Designing a minibinder against chlorophyllide reductase

The target is a Hyphomicrobiales protein annotated as chlorophyllide reductase, possibly a single domain of it.

Target sequence: MPFFHRKTALAIVGAAATLMQPFAATALPSTAKGQISVGQVMEMIEKADSSPTARQTLVAYVAGVGEAAGVMVDTIGNGGSRIVSCKNAFRLDTGSVRAALKTGAPRQSTWSETPATPLIVADMVKRAGCRIKN

The starting design is a helical minibinder of 90 residues: DDAEDLFEELEDFIDSSDDDREEVLEIVERIFEAARRDPRARRRLRKYIRDLKRRLHRDVGNQAFKFFLLGVFEVLITFFELSERRRRRR

Modelled complex:
Amino acid sequence: MPFFHRKTALAIVGAAATLMQPFAATALPSTAKGQISVGQVMEMIEKADSSPTARQTLVAYVAGVGEAAGVMVDTIGNGGSRIVSCKNAFRLDTGSVRAALKTGAPRQSTWSETPATPLIVADMVKRAGCRIKN
Amino acid sequence: DDAEDLFEELEDFIDSSDDDREEVLEIVERIFEAARRDPRARRRLRKYIRDLKRRLHRDVGNQAFKFFLLGVFEVLITFFELSERRRRRR
């Protein structure tokens, strides 16, 4: 069923929304499809030491990626319901995210149009020796 | 369809303004299980997730929780896409 309950007139929201722009975690755009861009993630990494908002948002994004990937990793012995099976444990932190993005998108000129999450996932899969079960 | 019912549960949870990340992950796990061998459900879920991401930009005021959810959803889509590519190559 469609989401009809919260489609509110934009005029009021538009005016209120401008209050958040000076303190946003990132000033850089998402991709045209609304995906988190490499540019956004790299900006939050650059600002993390000086901006609590950028630091908190970056940590939350990294946690979301890492936790969701962990949910998909095959957990031996408890039902075997995960769709991903990996040879090694993997860890995701800000350093590994930065490295994955630099490797997958080495040219900064492409960052605003390059989705970040697929590059991070591809790096995790490669480093942990993962397979997709099907 | 179980996967679509679970997605509605996820939406209802997010609309409740409760920032319980573990509850989100539990629901997402059940969505993965329901959709893993059903390519039609995966395609519909990708569409639903895209629409929900648009709503997150408007409706979730906690920026950290918003980016946590975006990370989760983008991983979900990424793994569904990886699964589809591997099936086609076999």

The site centres on a target helix carrying A60, Y61, G64, A68 and M72. It is bordered by a target loop containing G34, Q35 and I36, another helix bearing T117, P118 and V121, and the chain's end near I132. The binder starts with its second and fourth helices against this surface.

All structures and binding outcomes here are computed, not measured. Each trial makes its substitutions in the best design so far.

1. Q: Binder F68 rests on target A60, A63 and G64, while binder G71 grazes target Y61, G64 and V65. What follows F to M at position 68 and G to L at position 71?

A: The modelled interaction gets much weaker, and the starting design stays. No reliable pose emerges. Leucine may not fit where glycine faces the target helix, though losing the aromatic ring could also matter.

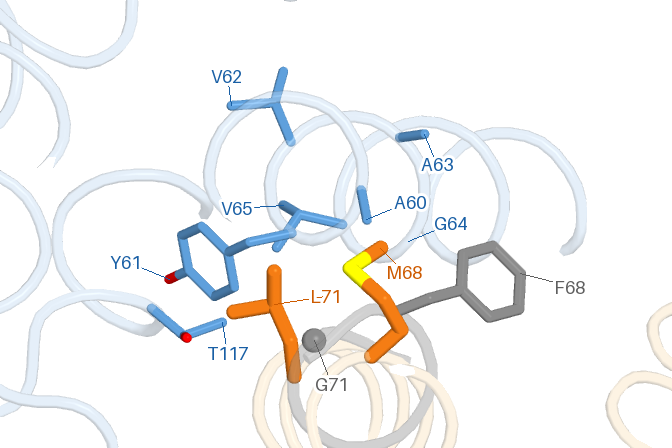
Substitutions at binder positions 68 (F to M) and 71 (G to L), overlaid on the earlier pose near target A60, G64 and V65, with old side chains gray, new ones orange and target residues blue. Only one of the repeated predictions is pictured each time, with dashes for its possible hydrogen bonds; the discussion ignores those that don't recur across predictions.

2. Q: Binder F67, on the fourth helix, contacts target I36, M44, T57 and Y61. How does F to Y at position 67 fare?

A: This variant is expected to be a stronger binder and becomes the best design so far. Tyrosine keeps those contacts except M44. Elsewhere, binder R36 meets target I76, while binder Q63 and F79 lose some packing. The hydroxyl may suit this partly polar pocket, but the contacts do not clearly explain the gain.

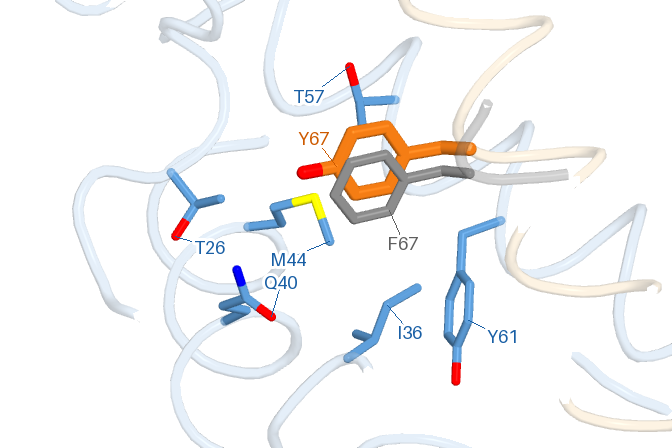
F to Y at position 67, among target I36, Q40, M44, T57 and Y61.

3. Q: Binder R21, on the second helix, skims target A60 and A63, and binder T78, on the fourth, meets target P118 and V121. What about R to Y at position 21 with T to I at position 78?

A: A weaker binder is expected, so neither is kept. Y21 finds no lasting partner, while I78 adds target T117. Losing the arginine might outweigh that extra packing, but the two effects cannot be separated.

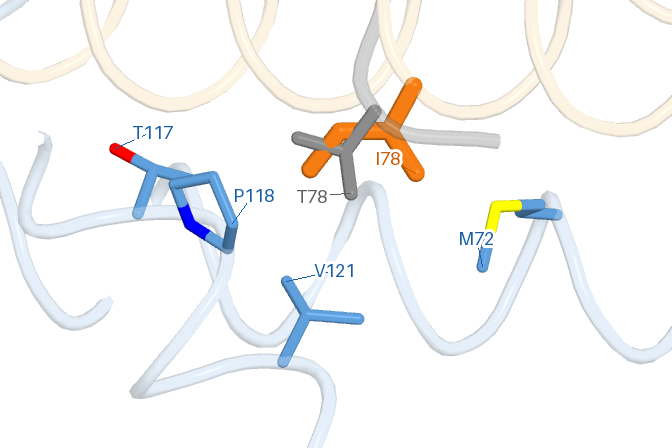
T to I at position 78, beside target T117, P118 and V121.

4. Q: R86, near the binder's end, lightly touches target I132. What does R to V at position 86 do?

A: Predicted binding is about the same, and the substitution is not adopted. Valine makes no stable target contact, suggesting that the arginine's light touch contributes little.

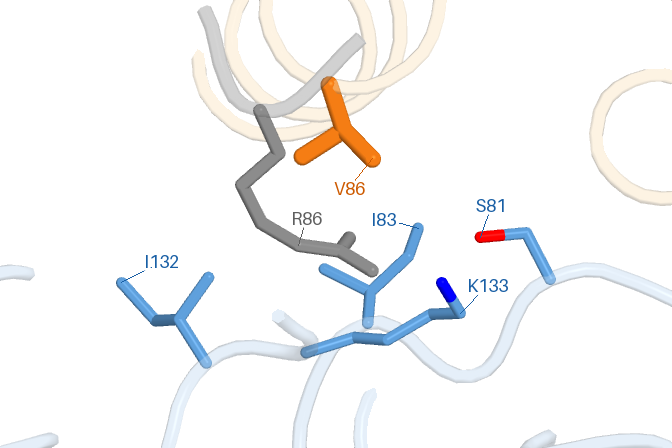
R to V at position 86, near target I83 and I132.

5. Q: Binder E74, on the fourth helix, lies against target Q35 and T117, hydrogen bonding to T117 and the target's I36 backbone. What comes of E to V at position 74?

A: The variant is expected to be a much weaker binder and is dropped. It cannot be placed confidently on the target. Valine's side chain cannot form hydrogen bonds, which probably removes a polar anchor.

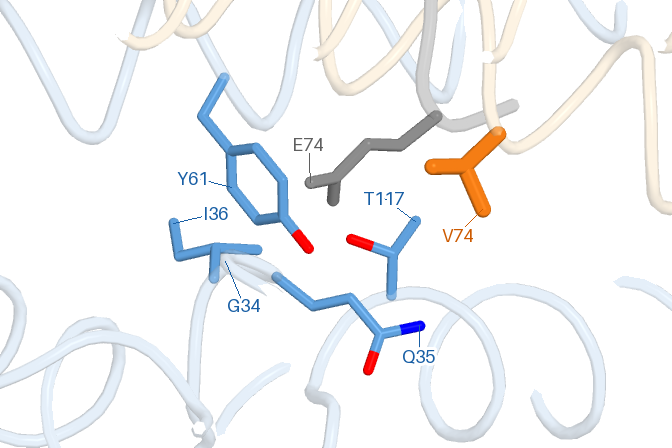
E to V at position 74, with target Q35, I36 and T117.

6. Q: Binder Y67 contacts target I36, T57 and Y61, and binder E74 bonds to target I36 and T117. How do Y to W at position 67 and E to A at position 74 fare together?

A: The modelled interaction gets far weaker, and both are discarded. Tryptophan additionally reaches target T26 and M44, but alanine retains only packing against target T117. The missing hydrogen bonds are a likely cause, given trial 5; tryptophan's own effect is unknown.

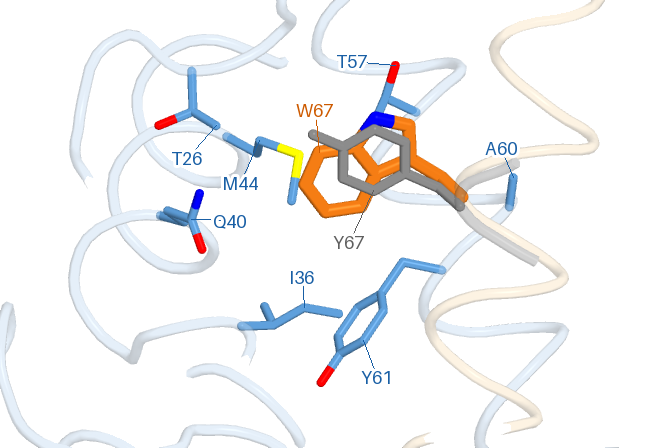
Y to W at position 67, among target T26, I36, M44, T57 and Y61.

7. Q: Binder F32, on the second helix, covers target M72, T75 and I76, while binder E74 holds target I36 and T117. What follows F to L at position 32 with E to G at position 74?

A: The pair is expected to give a weaker binder and is not kept. Leucine trades target I76 for V71, and glycine only brushes target Q35 and T117. Lost hydrogen bonds plausibly outweigh new contacts elsewhere, including binder H57 against target L28.

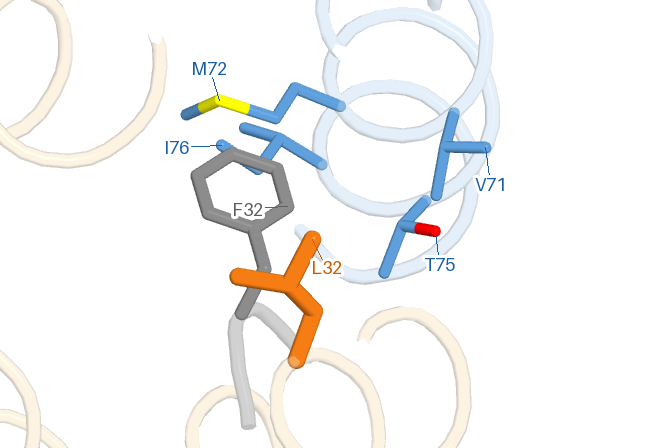
F to L at position 32, beside target V71, M72, T75 and I76.

8. Q: Binder E74 bonds to target I36 and T117, and binder L76 leans on target M72. What about E to K at position 74 plus L to R at position 76?

A: Predicted binding is much weaker, so both are left behind. There is no dependable pose to inspect. Reversing the glutamate's charge and placing a charge against methionine could each be costly.

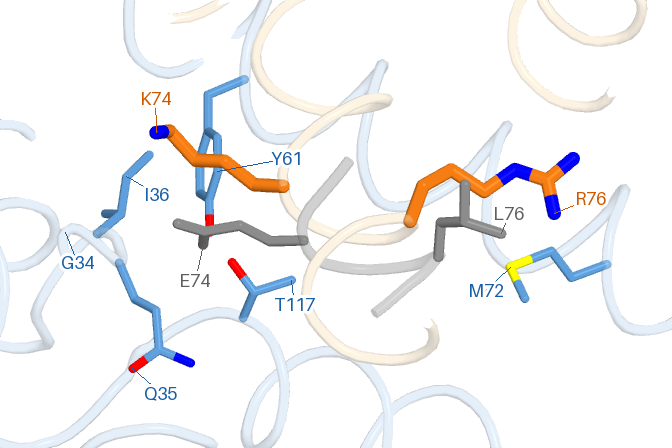
E to K at position 74 and L to R at position 76, near target Q35, M72 and T117.

9. Q: On the binder's third helix, K53 grazes target G34 and Q35, while binder R58 has no regular target partner. What results from K to S at position 53 and R to F at position 58?

A: The modelled interaction gets much weaker, and neither carries forward. Neither new residue steadily touches the target, so the contacts leave this large drop unexplained.

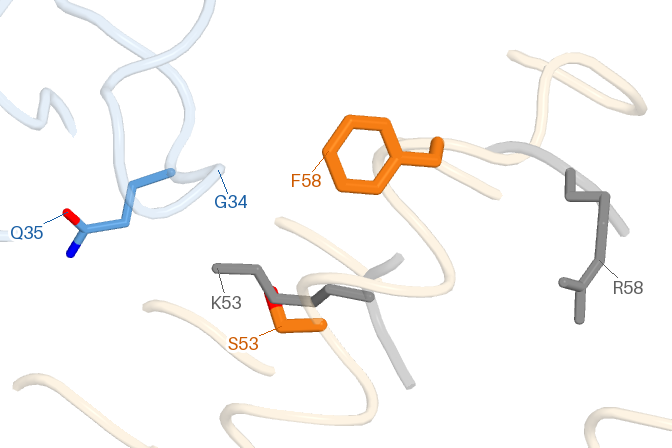
K to S at position 53 and R to F at position 58, with target G34 and Q35.

10. Q: Binder Y67 sits against target I36, T57 and Y61, and binder L76 against target M72. What happens with Y to H at position 67 and L to K at position 76?

A: A far weaker binder is expected, and the pair is dropped. Its placement is uncertain. Both substitutions put more polar side chains against largely hydrophobic surfaces, and either could be responsible.

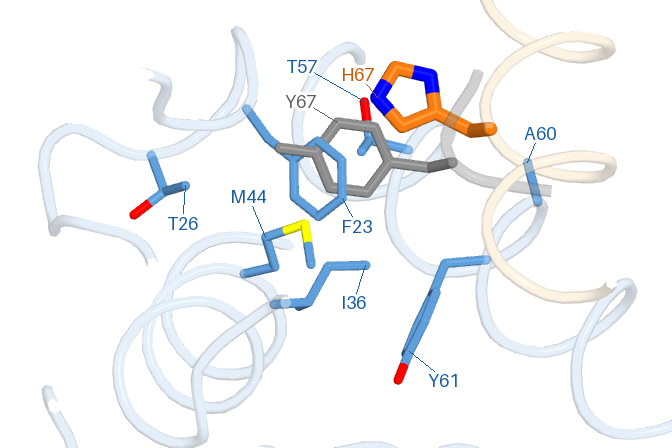
Y to H at position 67, among target I36, T57 and Y61.

11. Q: Binder E74 touches target Q35 and bonds to target I36 and T117. How does E to L at position 74 fare?

A: The modelled interaction gets much weaker, so glutamate stays. Leucine touches the same target residues without hydrogen bonding, and binder Y67 and L70 lose some packing. Filling this space is apparently no substitute for polar bonding.

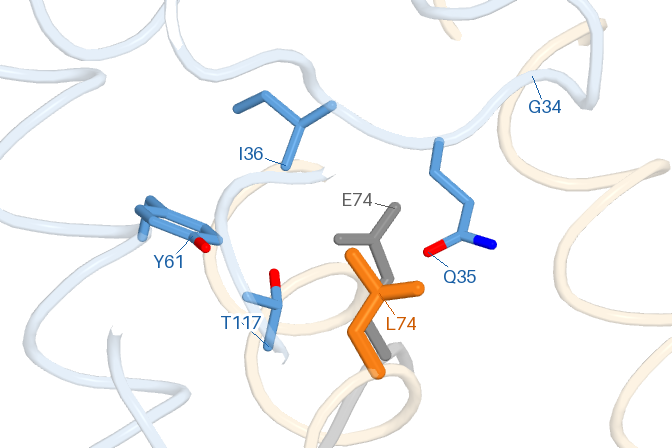
E to L at position 74, with target Q35, I36 and T117.

12. Q: Binder L25, on the second helix, meets target E67 and A68, while binder D59, in a loop, has no steady target contact. What follows L to I at position 25 and D to K at position 59?

A: Expected binding hardly changes, and neither is adopted. Isoleucine keeps target E67 but loses A68, and lysine stays unengaged. A similar hydrophobic side chain seems adequate at position 25.

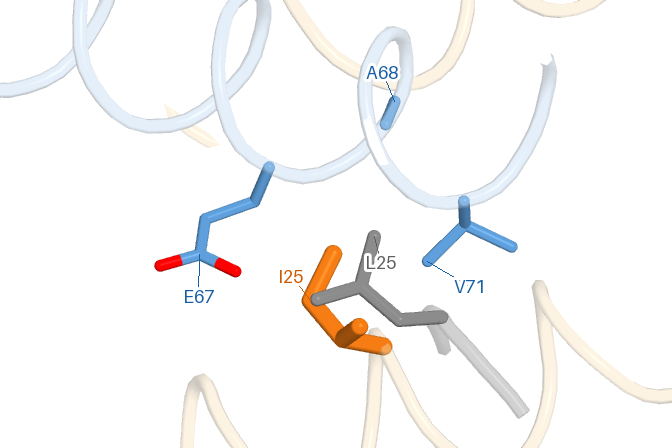
L to I at position 25, beside target E67, A68 and V71.

13. Q: Binder L25 contacts target E67 and A68, and binder L70, on the fourth helix, contacts target I36. What about L to V at position 25 with L to R at position 70?

A: This is expected to be a much weaker binder and is set aside. Valine trades target A68 for V71. Arginine keeps target I36 and hydrogen bonds to target S30 and the G34 backbone. Those bonds may not repay partly burying a charge, although valine could share the blame.

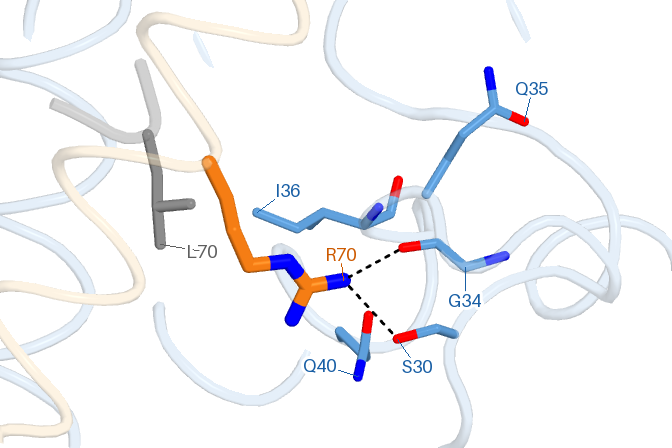
L to R at position 70, near target S30, G34 and I36.

14. Q: Binder R36, on the second helix, lies against target I76. What does R to D at position 36 do?

A: The modelled interaction is essentially unchanged, and arginine stays. Aspartate merely skims target G80 and S81, suggesting that neither the charge nor the old contact matters much.

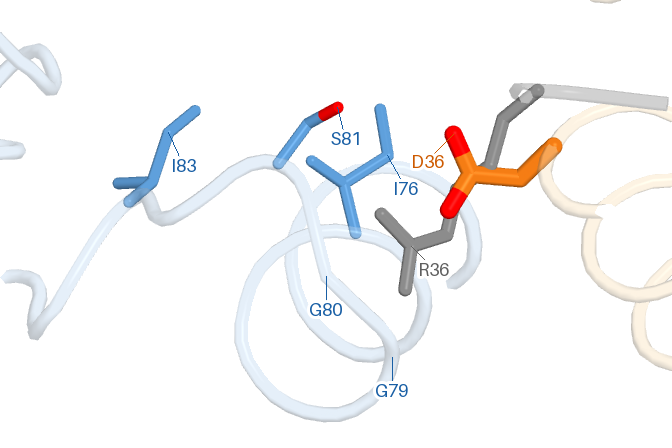
R to D at position 36, near target I76, G80 and S81.

15. Q: Binder R86 just reaches target I132. What comes of R to A at position 86?

A: Predicted binding holds about level, and the substitution is not kept. Alanine settles against target I132. As with valine, the long charged side chain appears dispensable.

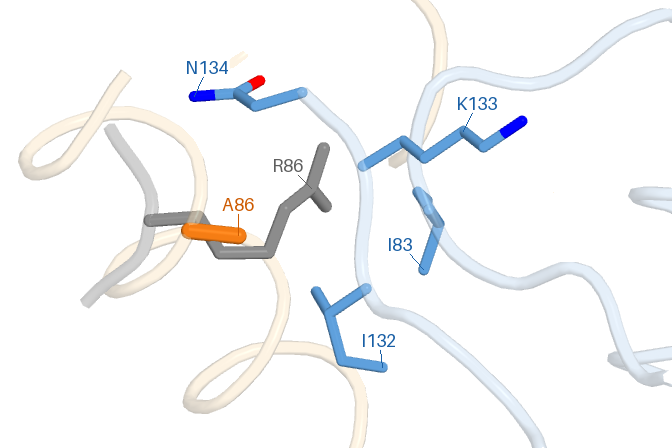
R to A at position 86, with target I83, I132 and N134.

16. Q: Binder E29, on the second helix, meets target V71 and T75, while binder H57, on the third, lacks a steady target partner. What follows E to R at position 29 and H to I at position 57?

A: A comparable binder is expected, so the best design so far stands. Arginine retains only target V71, and isoleucine finds no partner. Position 29 seems to accept either charge.

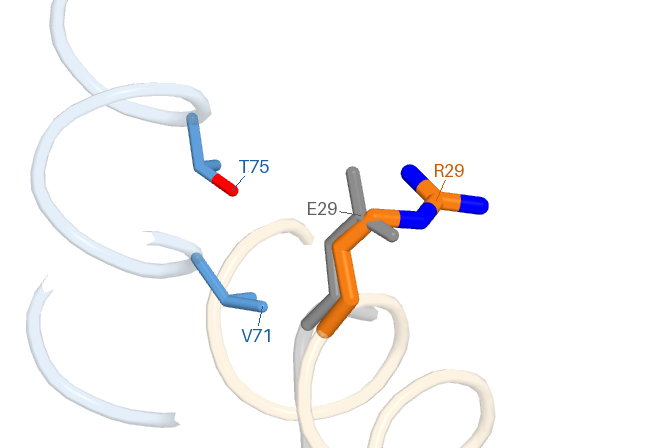
E to R at position 29, beside target V71 and T75.

17. Q: Binder K53 grazes target G34 and Q35, and binder T78 meets target P118 and V121. How do K to Q at position 53 and T to I at position 78 fare?

A: The modelled interaction gets stronger, and both are kept. Glutamine rests on target G34, isoleucine adds target T117, and binder R50 and R54 reach target K33. Binder Y67 loses target Y61, and binder E74 its bond to the target's I36 backbone. Closer loop contact and added hydrophobic packing may both help, but neither substitution is tested alone, and I78 also appears in the predicted weaker binder of trial 3.

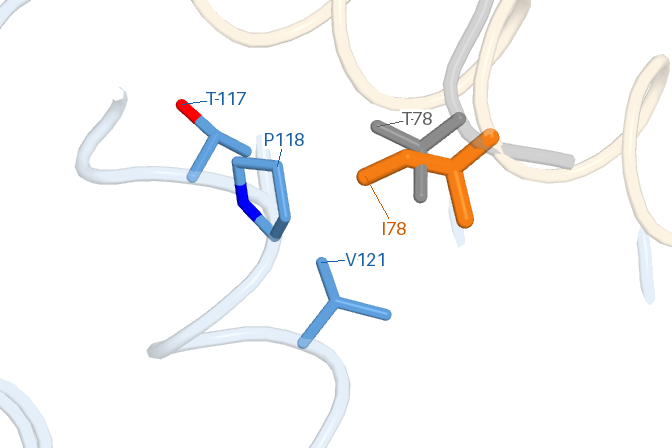
T to I at position 78, against target T117, P118 and V121.

The best design overall comes from trial 17. It carries F to Y at position 67, K to Q at position 53 and T to I at position 78. Its interface is confidently modelled, and it is expected to be a stronger binder than the start.

Final sequence: DDAEDLFEELEDFIDSSDDDREEVLEIVERIFEAARRDPRARRRLRKYIRDLQRRLHRDVGNQAFKYFLLGVFEVLIIFFELSERRRRRR

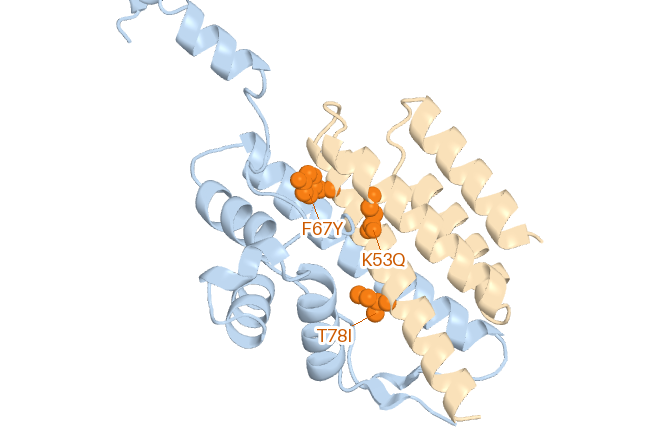
The final complex, with the target pale blue, the binder pale orange and side chains differing from the start as orange spheres.

The predictions favor a binder whose fourth helix lays hydrophobic F68, V72, V75, L76 and F79 along the target's central helix, supported by binder L25 and F32. The clearest preference is for glutamate at position 74, which in the final model hydrogen bonds to target Q35. Tyrosine is favored over phenylalanine at position 67, where it ends up bonding to target Q40. Binder Q53 and I78 are favored as a pair, while positions 29, 36 and 86 appear tolerant.

The predictions argue against replacing binder E74, even with a residue that packs there. More tentatively, because the evidence comes from paired substitutions, they discourage bulk at position 71, positive charge at positions 70 and 76, and serine at 53 combined with phenylalanine at 58.